# Tuning a helical minibinder against SsrA-binding protein

The target is bacterial SsrA-binding protein: MSTLNRQARFDYTILETLEAGLVLTGAEVKSIRAGQVSLQDAFVKVRDGEAWLMNCHIAPYSQAADQTYEPTRARKLLLSKKEITSLGHKLATEGLALVPLKIYFTRNRAKVELGLGRGKKKYDKRESIKKRETERETRRKIGKKI

The starting binder has 84 residues: MSAKARAIIRSLRERYEEIAEDFEENYEGDADADDFKEQLRRLFREFDEVVESSGLSEEDIEAVERAYEAVLDEMQELEERYRR

Here is the predicted structure of the unmutated complex.
Amino acid sequence: MSTLNRQARFDYTILETLEAGLVLTGAEVKSIRAGQVSLQDAFVKVRDGEAWLMNCHIAPYSQAADQTYEPTRARKLLLSKKEITSLGHKLATEGLALVPLKIYFTRNRAKVELGLGRGKKKYDKRESIKKRETERETRRKIGKKI
Amino acid sequence: MSAKARAIIRSLRERYEEIAEDFEENYEGDADADDFKEQLRRLFREFDEVVESSGLSEEDIEAVERAYEAVLDEMQELEERYRR
Repeated sequence: MSTLNRQARFDYTILETLEAGLVLTGAEVKSIRAGQVSLQDAFVKVRDGEAWLMNCHIAPYSQAADQTYEPTRARKLLLSKKEITSLGHKLATEGLALVPLKIYFTRNRAKVELGLGRGKKKYDKRESIKKRETERETRRKIGKKI
Repeated sequence: MSAKARAIIRSLRERYEEIAEDFEENYEGDADADDFKEQLRRLFREFDEVVESSGLSEEDIEAVERAYEAVLDEMQELEERYRR
């Protein structure tokens, strides 16, 4: 079973992907297997040599289990040190974002596919092109109604 | 996989292929790539409603999700081919 992050695929052009392990509690594993997980607005932060999955919502598995449980708690990603260093550099210097694309299980181990993406490409290109073609583009759009 | 799930996936593929074909035939610039992606966003919203109302099993829903993923891969690949 898997959970797909479609929003990310529309918001970013995915340049590279990689698989990471995901450190979870037993209750969180059960919640994910039950489909009670959301990747919308989740992202990866690299800090102090570690990679963290931020803002991933995993519902509590039992209503009575642990009232201090935080569904969006930061969760450690299992990646090699080399991978973390490389990703940290790309995130800091190339204006890229690292986002989860899907969560799944392989041999009872939680995995997440991460996408390194360039976001908001639409408005950046539109603004640049628009400055050079403003009047012609406007007239073409008005006369070309599709 | 159920016959219903197969029909949904087939319909999704056919609708995507029409949109992709029109995009390839009429591409003039970045605005067309943006429109292509918006059409696909709408298509997925339509199919979400179909899937939600269809009473599909968990296994069938996973099959539909795999089909969505394939379309998303193709969308990006096609967009990158035309957008520089």

The binder's second and third helices lie against an early target helix carrying Arg6, Arg9 and Phe10. The third also reaches the target's N-terminal loop and the strand residues Thr13, Ile14 and Lys102.

All structures and outcomes here come from computation, with no experiment behind them. Every mutation is made in the binder and judged against the working design, meaning the best one so far.

## 1. Asp73Gln

Asp73, on helix 3, forms a salt bridge with the target's Arg9. With glutamine there, computed binding drops sharply. The binder can no longer be placed reliably, perhaps because a neutral amide cannot replace the charge that holds the arginine.

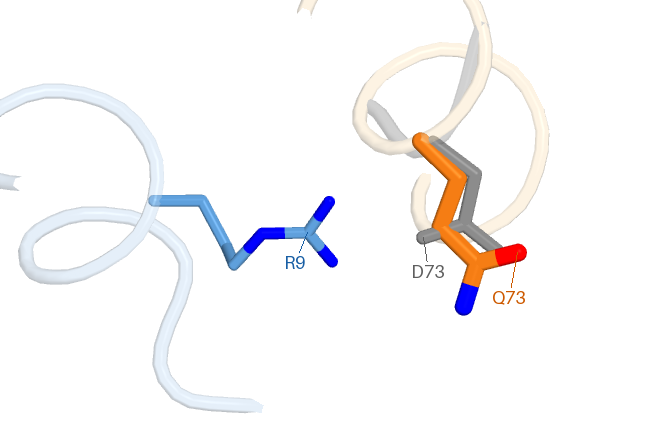
Asp73Gln overlaid on the earlier pose, with the old side chain gray, the new one orange and target Arg9 blue. In every panel, a dashed line is a polar contact in that particular model; only those that persist from model to model count as bonds in the text.

## 2. Phe44Gly

On helix 2, Phe44 rests against the target's Arg6 and Phe10. The glycine version scores far below the working design. No dependable binding arrangement emerges; losing the ring probably leaves a hole, and glycine may also loosen the helix.

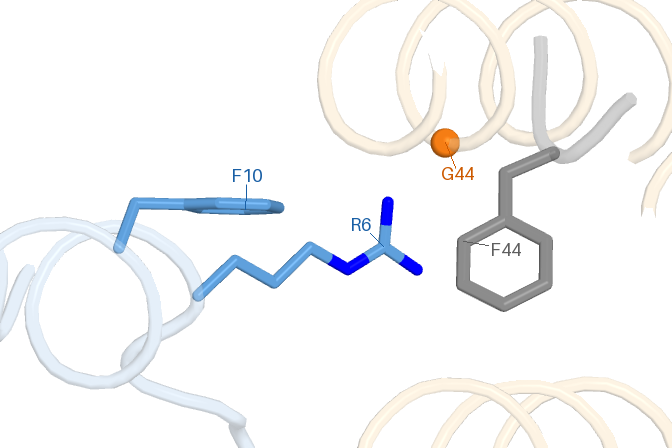
Phe44Gly beside target Arg6 and Phe10.

## 3. Asp30Ile

Asp30, on helix 2, has no lasting contact with the target. Isoleucine leaves computed binding about level. It finds no steady partner either, and aspartate stays.

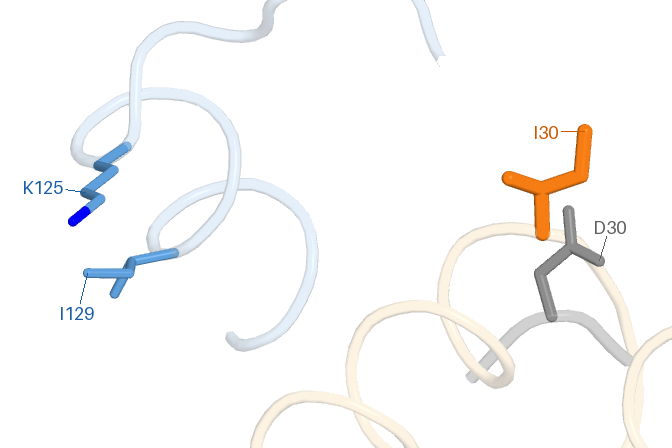
Asp30Ile with target Lys125 and Ile129.

## 4. Phe44Tyr

This mutation adds a hydroxyl to the ring lying against the target's Arg6 and Phe10. The modelled interaction gets much weaker. The binder's position becomes uncertain, suggesting a snug site with little room for an extra polar group.

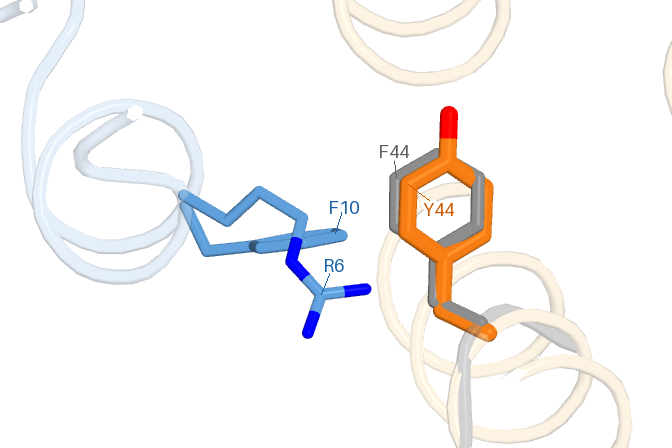
Phe44Tyr overlaid on the earlier pose, with target Arg6 and Phe10.

## 5. Lys37His

Lys37, on helix 2, donates a hydrogen bond to the backbone of the target's Phe10. Histidine is predicted to strengthen binding greatly, and it joins the working design.

His37 lies against target Phe10 and Lys120. Elsewhere, binder Asp34 and Glu62 gain hydrogen bonds to the target backbone at Tyr123 and Met1 respectively, while Gln76 loses its packing against target Ile14. A compact ring may fit here better than a flexible chain, helping the whole binder settle.

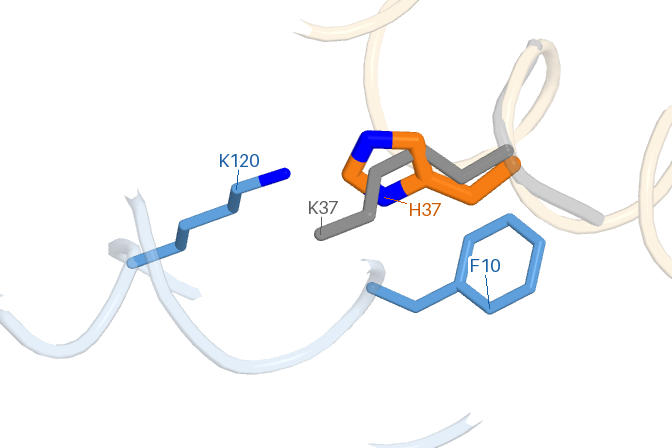
Lys37His with target Phe10 and Lys120, the old binder overlaid on the new pose.

## 6. Asp48Arg

Asp48, on helix 2, pairs its negative charge with the target's Arg6. The arginine design is far inferior by the score. It yields no convincing complex, probably because a salt bridge has become a repulsion.

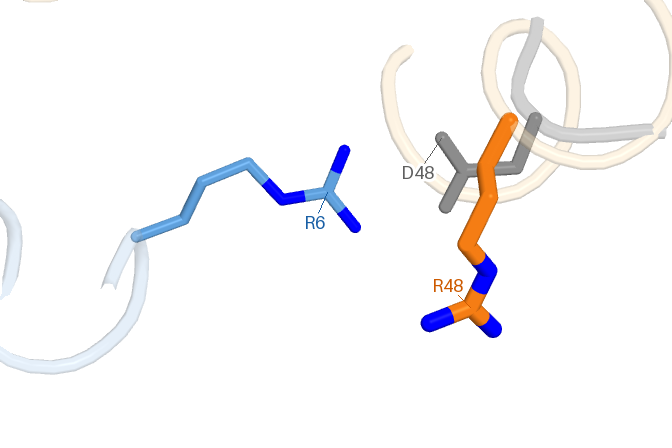
Asp48Arg overlaid on the earlier pose, with target Arg6.

## 7. Glu25Lys + Glu65Arg + Met75Tyr

Glu25, on helix 1, has no regular target partner. On helix 3, Glu65 hydrogen-bonds to target Ser2 and Met75 touches target Phe10. Computed binding goes down steeply. With no trustworthy placement, the cause is open: added positive charge may suit this basic target poorly, or tyrosine may crowd Phe10.

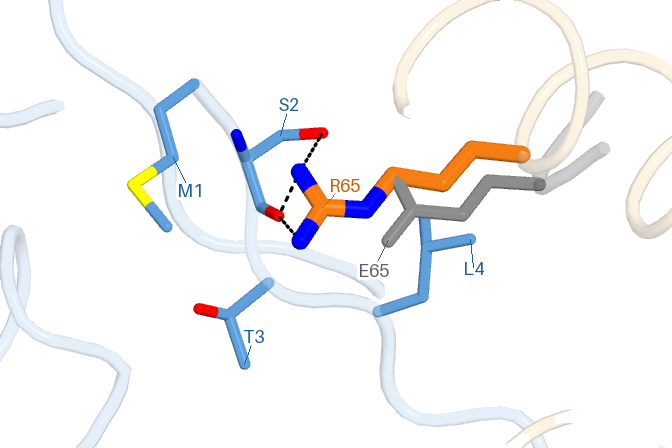
Glu65Arg with target Met1, Ser2, Thr3 and Leu4.

## 8. Glu79Phe

Glu79, late in helix 3, makes a salt bridge with the target's Lys120. Phenylalanine is predicted to weaken binding substantially. The model settles on no clear arrangement, plausibly because the lysine has lost its charged partner.

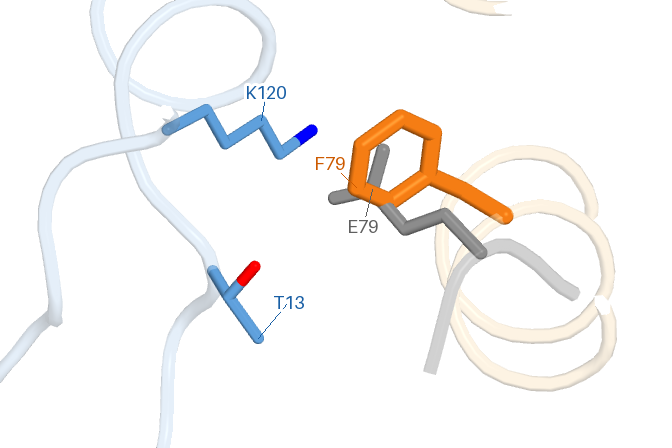
Glu79Phe near target Thr13 and Lys120.

## 9. Ala31Asp + Phe44Gly + Tyr68Phe

On helix 2, Ala31 touches target Tyr123, and Phe44 meets target Arg6 and Phe10. Tyr68, on helix 3, leans on the same arginine. Together the mutations score far below the working design.

Asp31 gains a hydrogen bond to target Ser128 and a salt bridge with target Arg132. Phe68 still touches Arg6, while Gly44 offers it only a backbone hydrogen bond. The missing ring is the likeliest cause, given design 2.

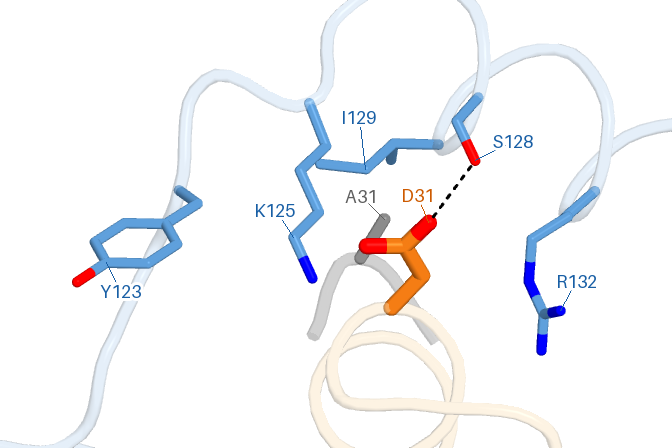
Ala31Asp among target Tyr123, Ser128 and Arg132.

## 10. Arg41Lys

Arg41, on helix 2, rests on target Phe10, with its positive charge close to that of target Lys122. Computed binding goes up with lysine, which is carried forward. Lys41 keeps the Phe10 contact without the close approach to Lys122, so it may hold the same charge in a more comfortable place.

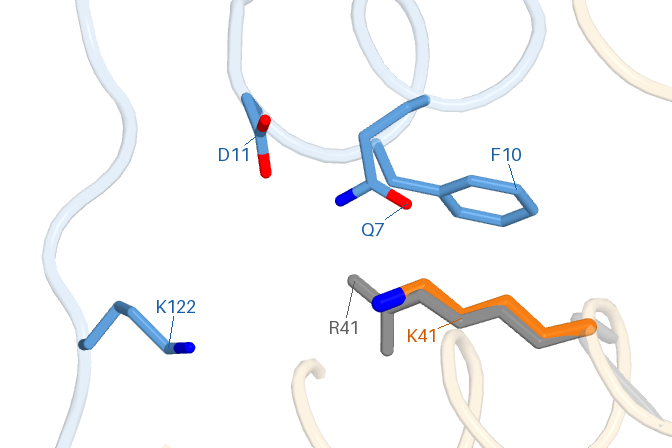
Arg41Lys with target Gln7, Phe10, Asp11 and Lys122.

## 11. Phe44Gln + Asp48Glu + Glu62Ile

Phe44 contacts target Arg6 and Phe10, Asp48 pairs with that arginine, and Glu62 on helix 3 hydrogen-bonds to the backbone of target Met1. The modelled interaction becomes far weaker.

Glu48 preserves the salt bridge, but Gln44 reaches only Arg6, and Ile62 has no steady partner. Target Arg9 gains a contact with binder Met75 and loses its hydrogen bond to the backbone of Leu72. Uncovering Phe10 may matter most, though the effects are not separated.

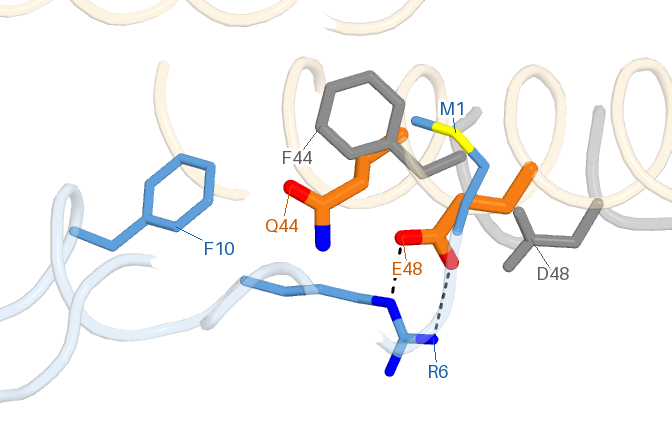
Phe44Gln + Asp48Glu with target Met1, Arg6 and Phe10.

## 12. Glu69Gln + Asp73Trp + Met75Leu

All three sit on helix 3. Glu69 touches target Leu4 and pairs with target Lys102, while Asp73 and Met75 meet the target's Arg9 and Phe10 respectively. By the score, this design is greatly inferior. Its placement is unreliable, which would fit the removal of acids from salt bridges, as in design 1.

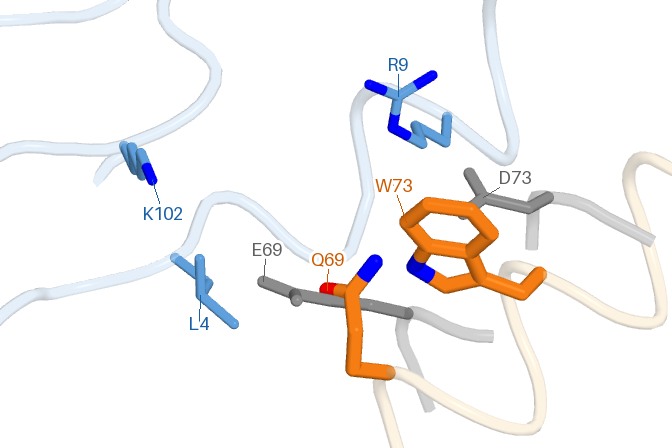
Glu69Gln + Asp73Trp with target Leu4, Arg9 and Lys102.

## 13. Ile61Lys

Ile61, early in helix 3, makes no consistent target contact. The lysine design scores about the same and is not kept. Lys61 also lacks a partner, although binder Glu65 now touches target Leu4.

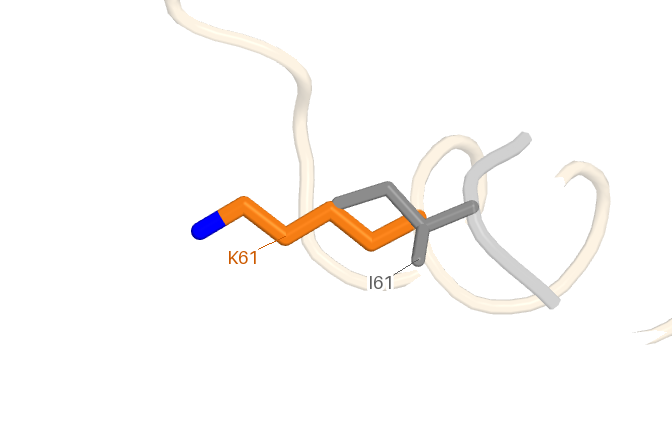
Ile61Lys, with no target residue near enough to draw.

## 14. Lys41Met

Lys41 lies against target Phe10, and methionine offers a similar length without the charge. Computed binding falls a long way. Met41 still touches Phe10, so the contacts do not explain the drop. Since both arginine and lysine are positive, charge may contribute here.

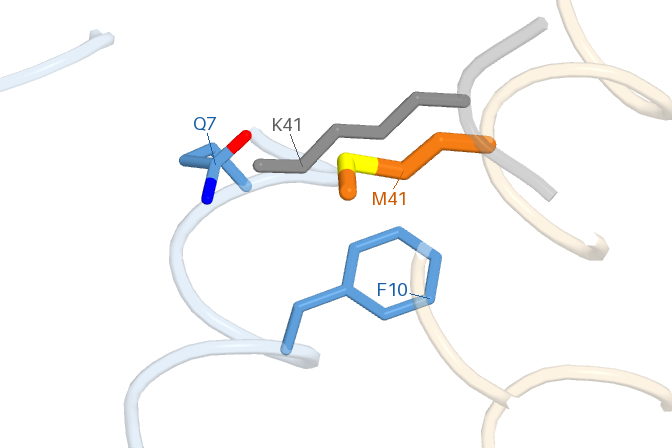
Lys41Met beside target Gln7 and Phe10.

## 15. Glu18Pro + Glu58Asp + Glu65Leu

Glu18 on helix 1 and Glu58 on helix 3 have no stable target contacts, while Glu65 hydrogen-bonds to target Ser2. The modelled interaction gets stronger, and all three mutations enter the working design.

Leu65 nestles against target Ser2 and Leu4. Binder Ile61 and Glu62 now touch target Met1, and Glu62 shifts its hydrogen bond from the backbone of Met1 to that of Ser2. Pro18 and Asp58 remain without partners. Nonpolar packing along the target's N-terminal loop is a plausible reason, but no mutation is tested alone.

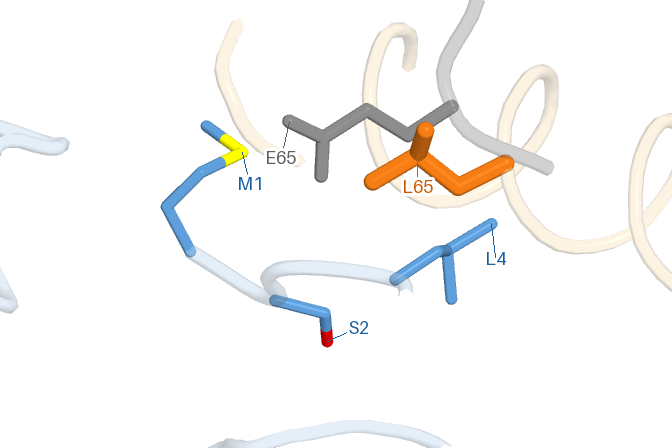
Glu65Leu with target Met1, Ser2 and Leu4.

## 16. Glu80Asp

Glu80, near the end of helix 3, rests against target Thr13. Predicted binding hardly moves, and glutamate stays. The shorter aspartate only grazes Thr13, suggesting that this contact contributes little.

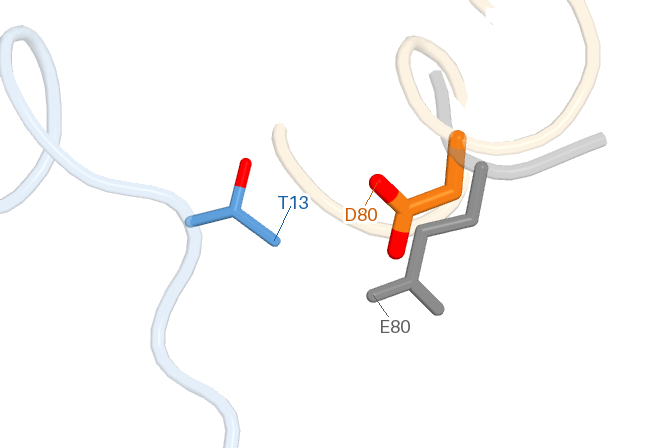
Glu80Asp beside target Thr13.

## 17. Leu72Phe

Leu72, on helix 3, touches target Arg9 and Phe10, and its backbone hydrogen-bonds to that arginine. Phenylalanine scores roughly level, so leucine remains. The ring keeps these contacts and also reaches target Arg6; there seems to be room for more bulk, but little reward.

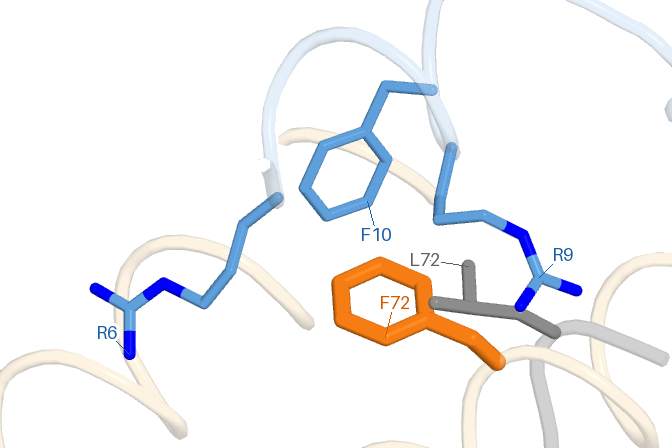
Leu72Phe with target Arg6, Arg9 and Phe10.

## 18. Phe44Leu + Glu69Gln + Leu72Ile

Phe44 and Leu72 together cover target Arg6, Arg9 and Phe10. Glu69 touches target Leu4 and pairs with target Lys102, close to the like charge of target Glu113. The combination is predicted to weaken binding severely.

No reliable complex results. Any relief near Glu113 is presumably outweighed by the lost salt bridge, the reshaped packing, or both.

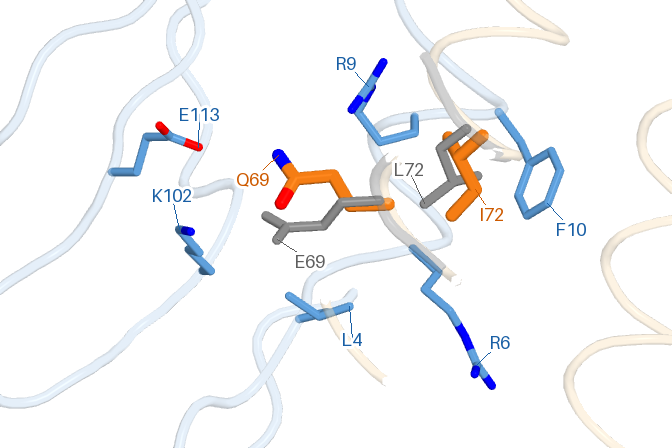
Glu69Gln + Leu72Ile overlaid on the earlier pose, with target Leu4, Arg9, Phe10, Lys102 and Glu113.

## 19. Phe44Tyr

Tyrosine is tried in the updated working design, where Phe44 still meets target Arg6 and Phe10. Once more it scores far below phenylalanine. The binder's placement is again uncertain, so the changes elsewhere apparently do not make the hydroxyl acceptable.

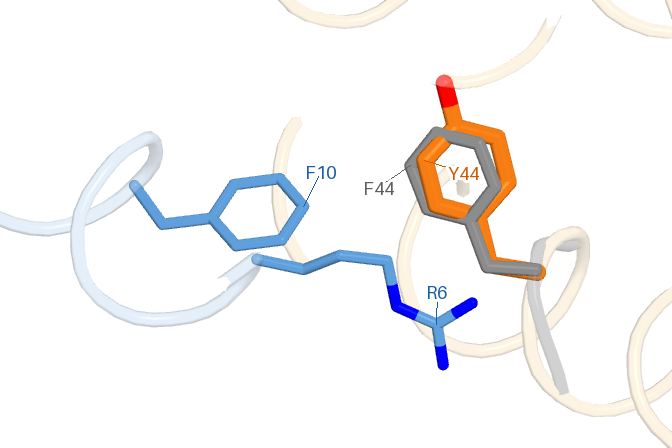
Phe44Tyr superimposed on the working design's pose, with target Arg6 and Phe10.

## The resulting binder

The best design overall is design 15: MSAKARAIIRSLRERYEPIAEDFEENYEGDADADDFHEQLKRLFREFDEVVESSGLSDEDIEAVLRAYEAVLDEMQELEERYRR

It carries Glu18Pro + Lys37His + Arg41Lys + Glu58Asp + Glu65Leu. It scores far above the starting binder, and its interface is predicted with confidence.

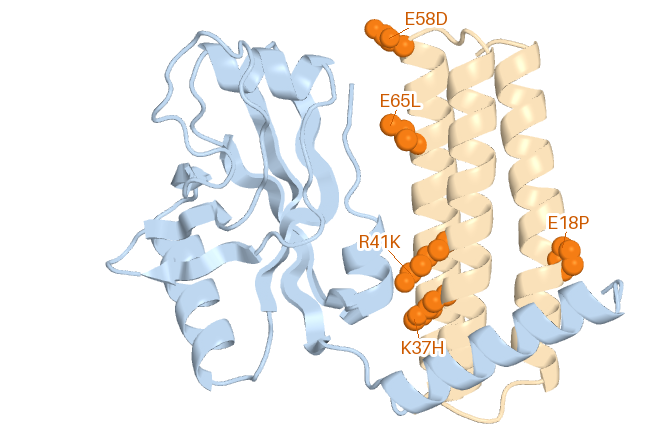
The final complex, with the target pale blue, the binder pale orange and the side chains that differ from the start as orange spheres.

## What this target wants

The predictions favor enclosing the target's Phe10 with binder His37, Leu40, Lys41, Phe44, Leu72 and Met75. Position 44 looks strict: glycine and tyrosine each sharply lower computed binding, as do combinations containing glutamine or leucine. Histidine is preferred to lysine at 37, and lysine to arginine or methionine at 41. Position 72 accepts leucine or phenylalanine.

Around that core, the models favor acids facing the target's positive charges: Asp48 for Arg6, Asp73 for Arg9 and Glu79 for Lys120. Glu69 probably serves target Lys102 likewise, though it is changed only alongside other residues. Leucine at 65 appears to suit the target's N-terminal loop, with the same caveat.

The substitutions tried at binder positions 30, 61 and 80 make little predicted difference. The changes to avoid, by these predictions, are neutralizing or reversing the paired acids and altering the ring of Phe44.